# Side-chain changes in a minibinder for uracil-DNA glycosylase

The target was uracil-DNA glycosylase from Gammaproteobacteria, a repair enzyme that removes uracil from DNA. The site was a mostly helical surface with adjoining loops, where nonpolar and aromatic side chains lay among charged ones.

Target sequence: MELKDFITDPSWQSRLEHYWPSAEAQRLAAFLAQEIAQKQTILPAQADWFRALNLTPYEQVKVVIVGQDPYPTPGHAHGLSFSVDASVSPLPKSLKNIFQELNDDIGQCPINGDLSGWASQGVLLLNRVLTLRANQSNSHQGQGWETLTEQIIDQLNDHHHKLVFILWGKPAQQLQRLIEPRHLCLCSAHPSPLSAYRGFWGSKPFSQANDWLASQGLTAINWA

Starting binder, 63 residues long: KIDLSNFSKKEKEQLKYLLQAVKEGDRDEAVSKLVIKFLDKMERDNGGTLDGAYDELFERFNS

This is the structural model for those sequences.
Amino acid sequence: MELKDFITDPSWQSRLEHYWPSAEAQRLAAFLAQEIAQKQTILPAQADWFRALNLTPYEQVKVVIVGQDPYPTPGHAHGLSFSVDASVSPLPKSLKNIFQELNDDIGQCPINGDLSGWASQGVLLLNRVLTLRANQSNSHQGQGWETLTEQIIDQLNDHHHKLVFILWGKPAQQLQRLIEPRHLCLCSAHPSPLSAYRGFWGSKPFSQANDWLASQGLTAINWA
Amino acid sequence: KIDLSNFSKKEKEQLKYLLQAVKEGDRDEAVSKLVIKFLDKMERDNGGTLDGAYDELFERFNS
């Protein structure tokens, strides 16, 4: 299969052109082709695998929010980290906590779990691993998605703006080794129900991201 | 799976009540201190950070 054909945004096509001939890219494509041949239910739908890139062109990125892998519950994941379709109720537990901290931080939050409004404003909602088997968290971990998403981060290092990287939890924070010092890393505990007690509550990443953008004369994110 | 073999029966019962309080959004100081205490013990018993792995406890104690 040709994974690159699912990236429709020209800016990301150009930025990732060098990656696709690699052996790592071919191993990932072969793994996914085998999963399909075995009739595995892969989430999200294939059209959504690169939705974060397709909704947030490279030059428009201001903030990167890193997730681990898609929601495993069928009907939830739609290609943006932490985001769910607008019809999903109740919200996933981590997203509920994200909205509570957002409301505590800036006094507003979205009316539903669809975060595509953030993506359209330059928030790259990027999972490290872009697929999984339905109902099986982490089932595609270590199969090569991480090499691609590290290339995406490496390309973002060259961005003409000083970006914000929001890194929740220790696994996401390991990415700091790849991020140039001129970019801002906002690190705190993961928003999941138990982890949040270790410093997600009160971390105020949304106002801090906007302060950083304002310091560069950039339009703030409307997080609501 | 998080290893809870070093938790007593009483501690597992406390953990069950604590998980319910967390589900209800209880951030009272006493609840928060107890959550952190239990997370610290779990991480000691399991050899490091469990960030992103804790959600299984809600399924495990939901019956």

All structures and binding outcomes here were computed, and only experiments could confirm them.

In the starting model, the binder's three helices gathered around target residues Pro193, Leu194 and Tyr197. Acidic side chains on the second helix faced target Arg198, while the binder's loops reached target Asp104, Trp201 and Lys170. Each trial altered the incumbent, meaning the best design up to that point, and was compared with it.

Trial 1. Lysine was put in place of Tyr54, on the binder's third helix, where the tyrosine had rested against target Leu194. In the prediction, the variant looked like a far worse binder than the incumbent, so Tyr54 stayed. The variant could not be placed reliably on the target. An aromatic ring offers leucine a broad nonpolar face, which a flexible, charged lysine probably could not supply.

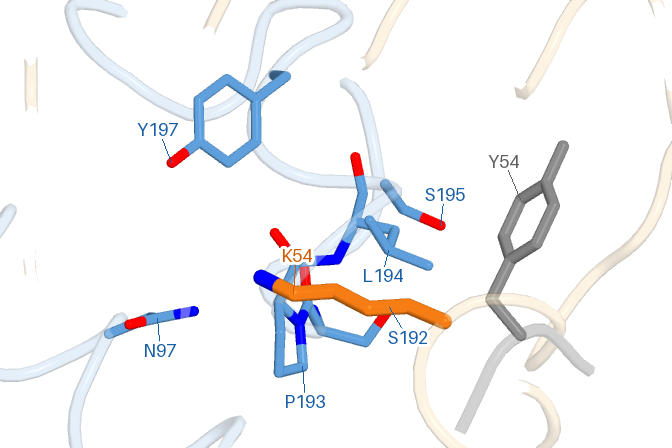
Lysine (orange) in place of binder Tyr54 (gray), overlaid on the earlier pose, with target residues including Pro193, Leu194 and Tyr197 in blue. Here and below, any dashes link polar atoms that lie close in one sampled model; the text counts only contacts that most of the models share.

Trial 2. Aspartate was put in place of Arg27, a binder loop residue that formed a salt bridge with target Asp104 and lay against target Trp201. Given this change, the binder was predicted to bind far worse, and the arginine was kept. No dependable bound arrangement emerged. Reversing the charge plausibly turned an attraction to Asp104 into a repulsion.

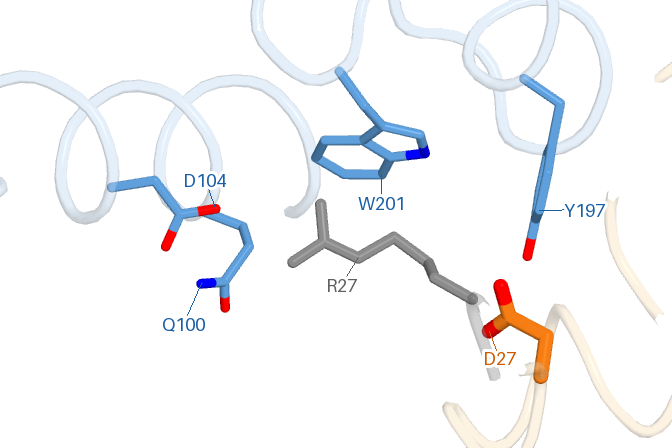
Aspartate in place of binder Arg27, overlaid on the earlier pose, with target Gln100, Asp104, Tyr197 and Trp201.

Trial 3. Valine was put in place of the same Arg27, the binder's partner for target Asp104 and Trp201. The change was expected to leave the binder less able to bind, and it was dropped. The variant's position on the target was uncertain. Valine carries no charge to repel Asp104, which suggested that losing arginine's own interactions was costly in itself.

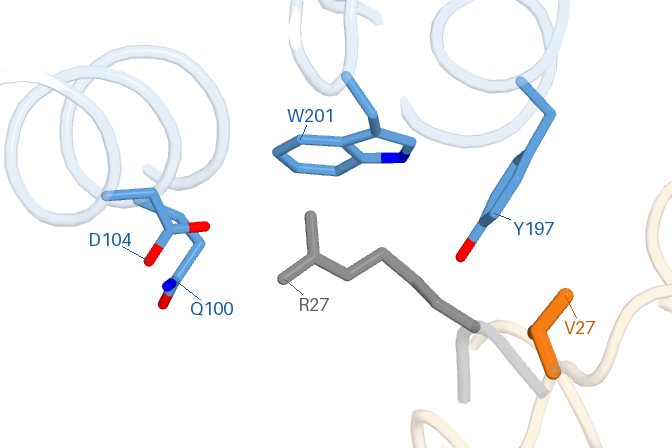
Valine in place of binder Arg27, with target Gln100, Asp104, Tyr197 and Trp201.

Trial 4. Glutamate was put in place of Asp51, a binder loop residue hydrogen-bonded to the backbone of target Lys170. For this variant, binding was expected to be stronger than the incumbent's, and it became the new incumbent. Glu51 kept the hydrogen bond and also touched target Gly169. On the binder's third helix, Tyr54 gained a hydrogen bond to target Arg198, Asp55 gained one to target Ser192, and Phe58 met target Lys93. The extra methylene may have preserved the loop's contact while giving the nearby helix room to settle.

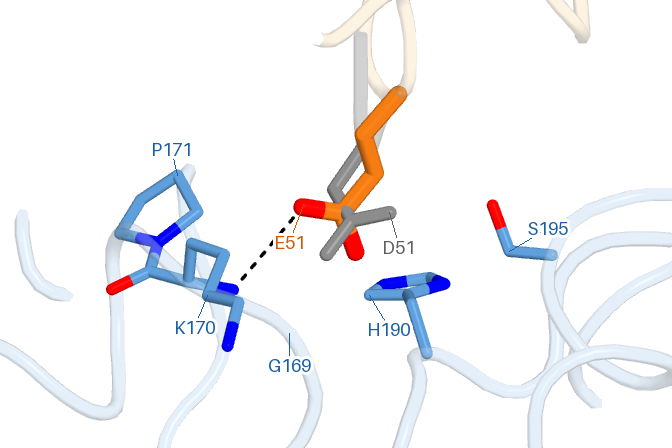
Glutamate in place of binder Asp51, with target residues including Gly169, Lys170 and His190.

Trial 5. With Glu51 carried forward, methionine was put in place of binder Arg27, beside target Asp104 and Trp201. With methionine present, the binder's modelled hold loosened greatly, and the incumbent stood. The model did not settle on a trustworthy complex. Methionine is long and can pack against aromatic rings, but it cannot form a salt bridge, so length alone seemed insufficient.

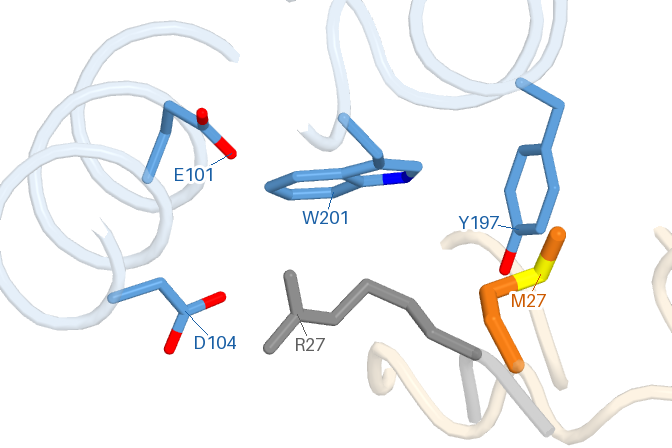
Methionine in place of binder Arg27, overlaid on the earlier pose, with target Glu101, Asp104, Tyr197 and Trp201.

Trial 6. Tryptophan was put in place of Asp40, on the binder's second helix, where the aspartate had formed a salt bridge with target Arg198. The computed variant looked like a much poorer binder than the incumbent and was set aside. Its placement was too uncertain to reveal contacts. The cause could have been the lost charge pair, the bulky ring beside Arg198, or both.

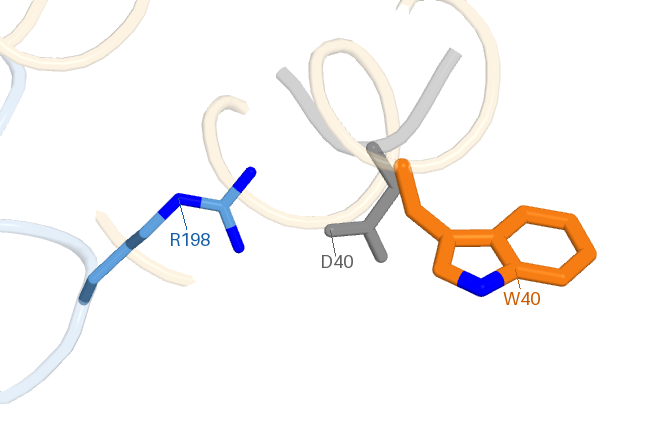
Tryptophan in place of binder Asp40, overlaid on the earlier pose, with target Arg198.

Trial 7. Leucine was put in place of Arg27, the binder loop residue spanning target Asp104 and Trp201. Once given leucine, the binder was predicted to bind far worse, so Arg27 remained. No convincing bound structure was found. Although leucine might in principle suit a neighboring tryptophan, it presumably left Asp104 without a partner.

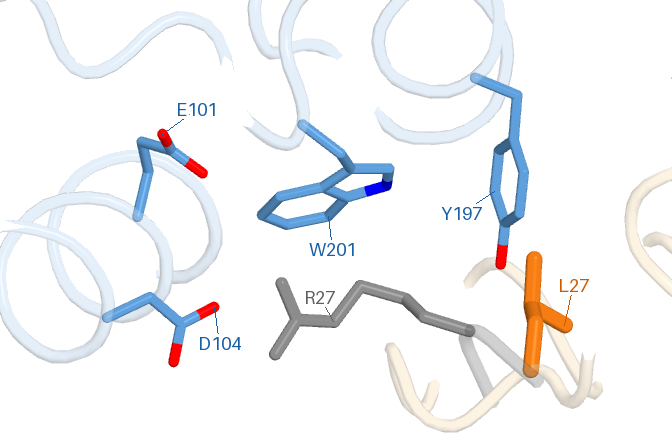
Leucine in place of binder Arg27, overlaid on the earlier pose, with target Glu101, Asp104, Tyr197 and Trp201.

Trial 8. Glycine was put in place of binder Arg27, whose side chain reached target Asp104 and Trp201. The change was computed to leave the binder much less able to bind, and it was not kept. The bound geometry was again unresolved. Glycine offers neither a charge nor a side chain to pack, and it may also have made the loop more mobile.

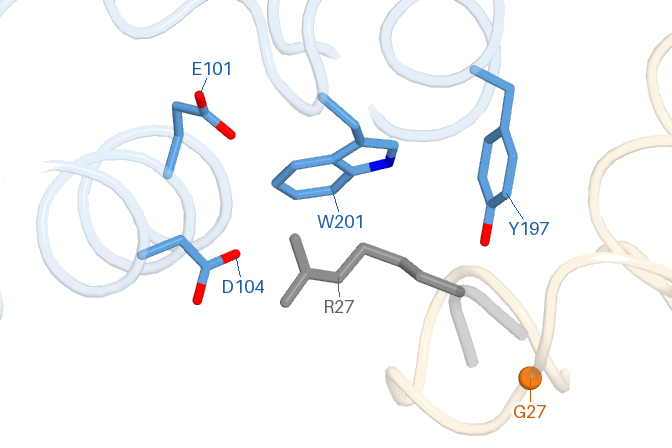
Glycine in place of binder Arg27, overlaid on the earlier pose, with target Glu101, Asp104, Tyr197 and Trp201.

Trial 9. Serine was put in place of binder Asp40, the second-helix residue salt-bridged to target Arg198. Expected binding was stronger than the incumbent's, and Ser40 was carried forward alongside Glu51. The serine formed a hydrogen bond to Arg198. Among other shifts, binder Val35 met target Leu194 and binder Glu51 met target His190. Binder Leu19 left Leu194, and the backbone-mediated hydrogen bonds from binder Leu39 to Arg198 and from Glu51 to target Lys170 disappeared. A charge at position 40 thus seemed dispensable, perhaps because binder Glu43 already paired with Arg198. That made bulk or lost polar contact a likelier explanation for the tryptophan result.

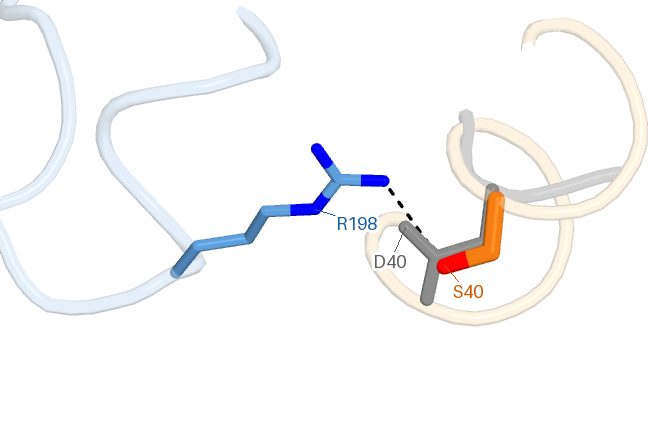
Serine in place of binder Asp40, with the earlier binder overlaid on the new pose beside target Arg198.

Trial 10. Tryptophan was put in place of Val35, on the binder's second helix, where the valine touched target Leu194 and Tyr197. With tryptophan present, the predicted hold loosened sharply, and Val35 was retained. Trp35 still touched both residues and added a hydrogen bond to the backbone of target Pro193, while binder Gly25 gained a backbone hydrogen bond to target Gln100. However, binder Glu51 lost contact with target His190 and Ser192, as did binder Asp55 with target Lys93. The large ring may have shifted the binder, gaining local contacts at the expense of those farther away.

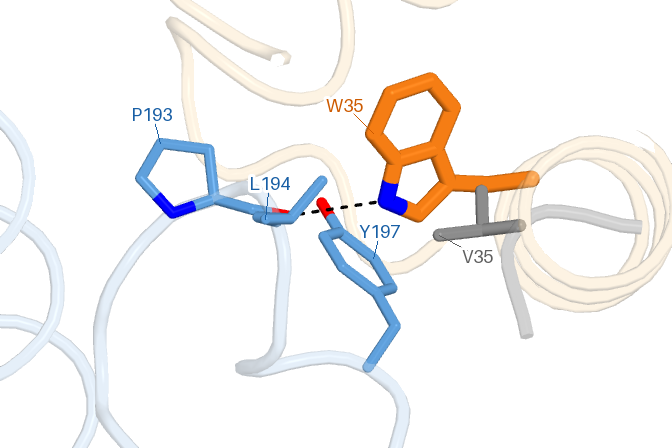
Tryptophan in place of binder Val35, with target Pro193, Leu194 and Tyr197.

Trial 11. Asparagine was put in place of binder Ser40, which was hydrogen-bonded to target Arg198. In the model, the variant looked like neither a better nor a worse binder than the incumbent, so serine stayed. Asn40 also formed a hydrogen bond to Arg198, suggesting that either compact, neutral polar side chain could fill this role.

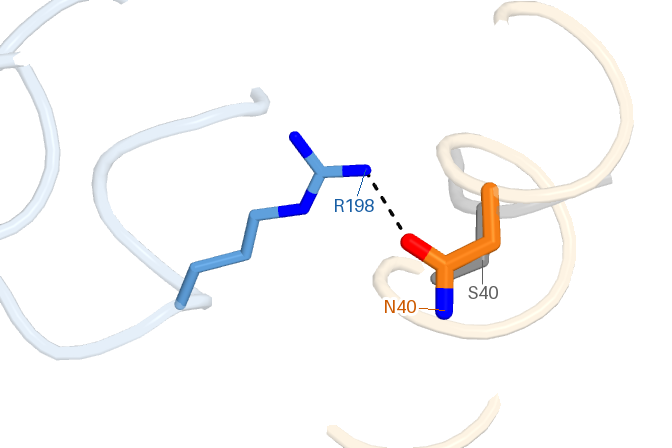
Asparagine in place of binder Ser40, with target Arg198.

Trial 12. Phenylalanine was put in place of Val22, on the binder's first helix, where the valine nestled against target Pro193, Leu194 and Tyr197. Given phenylalanine, the binder was expected to bind far worse, and the change was discarded. No reliable complex was obtained. The ring was probably too large for the space that valine had occupied.

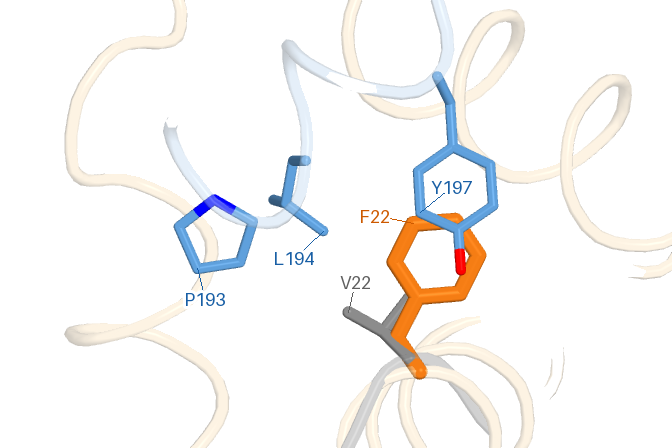
Phenylalanine in place of binder Val22, overlaid on the earlier pose, with target Pro193, Leu194 and Tyr197.

Trial 13. Isoleucine was put in place of binder Val22, facing the same target Pro193, Leu194 and Tyr197. The change was predicted to leave the binder better able to bind, and it joined Ser40 and Glu51 in the incumbent. Ile22 packed against Pro193 and Tyr197 but no longer against Leu194, which binder Val35 also left. Binder Glu51 moved from target His190 to touch target Ser195 and form a salt bridge with target Arg198. Isoleucine keeps valine's branching and adds a single carbon, which may have adjusted the fit enough to favor that new charge pair.

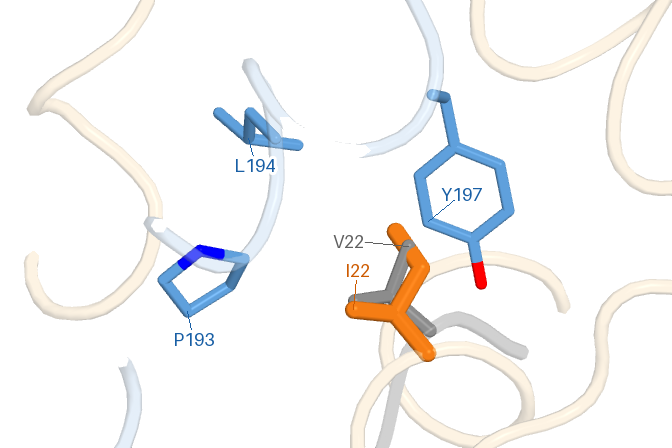
Isoleucine in place of binder Val22, with target Pro193, Leu194 and Tyr197.

Trial 14. Tyrosine was put in place of Gly52, a binder loop residue with no persistent target contact. For this variant, binding was expected to be weaker than the incumbent's, so glycine was kept. Tyr52 lay against target His190, an added contact that did not explain the result. Glycine allows backbone shapes that other residues resist, and the loop carrying Glu51 may have relied on one.

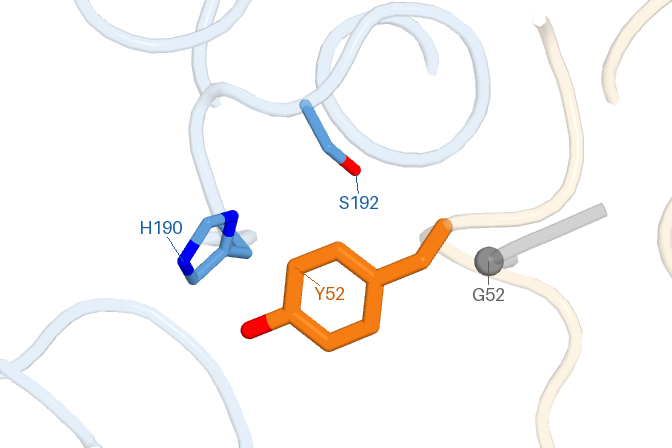
Tyrosine in place of binder Gly52, with target His190 and Ser192.

Trial 15. Glutamine was put in place of Arg60, which sat on the binder's third helix without any lasting target contact. With glutamine present, the modelled hold stayed about the same, and the incumbent was unchanged. Gln60 did not engage the target either, consistent with a position outside the interface.

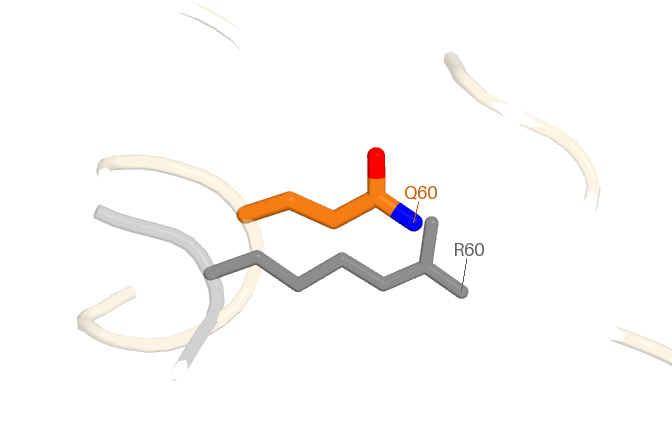
Glutamine in place of binder Arg60, with no target residue near enough to be drawn.

Trial 16. Alanine was put in place of binder Val35, which by then leaned on target Tyr197. The variant looked like a worse binder than the incumbent in the prediction, and valine stayed. Ala35 still touched Tyr197, and binder Ile22, Val31 and Ile36 gained contacts with target Leu194, Tyr197 and Arg198, respectively. However, binder Ser32 left Tyr197, binder Ser40 lost its hydrogen bond to Arg198, and binder Glu51 left target Ser195. Together with the tryptophan trial, this suggested that valine's intermediate size helped seat the second helix.

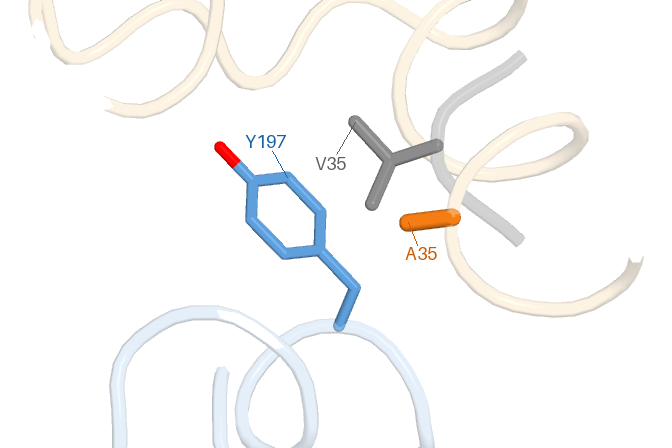
Alanine in place of binder Val35, with target Tyr197.

The best design overall came from trial 13, with isoleucine in place of Val22, serine in place of Asp40 and glutamate in place of Asp51. It was predicted to bind far better than the starting design, and its interface was modelled with confidence.

Final binder: KIDLSNFSKKEKEQLKYLLQAIKEGDRDEAVSKLVIKFLSKMERDNGGTLEGAYDELFERFNS

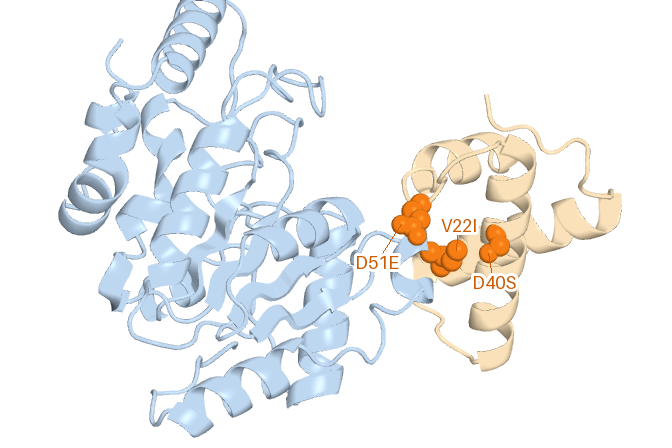
The whole final complex, with the target in pale blue, the binder in pale orange and the side chains that differ from the start as orange spheres.

The predictions favored a binder that covered target Pro193, Leu194 and Tyr197 with closely sized nonpolar side chains. Of those tried, the best were isoleucine at binder position 22, valine at 35 and tyrosine at 54. Binder Ile36 and Leu39 completed this surface, though neither was varied.

Around that patch, the predictions favored matched polar partners. Binder Arg27 paired with target Asp104 while lying against target Gln100 and Trp201, and it outperformed every replacement tried. Target Arg198 was best served by a compact, neutral hydrogen-bonding residue at binder position 40, alongside binder Glu43 and Glu51. Binder Asp55, which like Glu43 was never varied, paired with target Lys93. The changes to avoid, by these predictions, were large aromatic rings at binder positions 22, 35 and 40, alanine at 35, lysine at 54, tyrosine in place of Gly52, and acidic, nonpolar or glycine replacements for Arg27.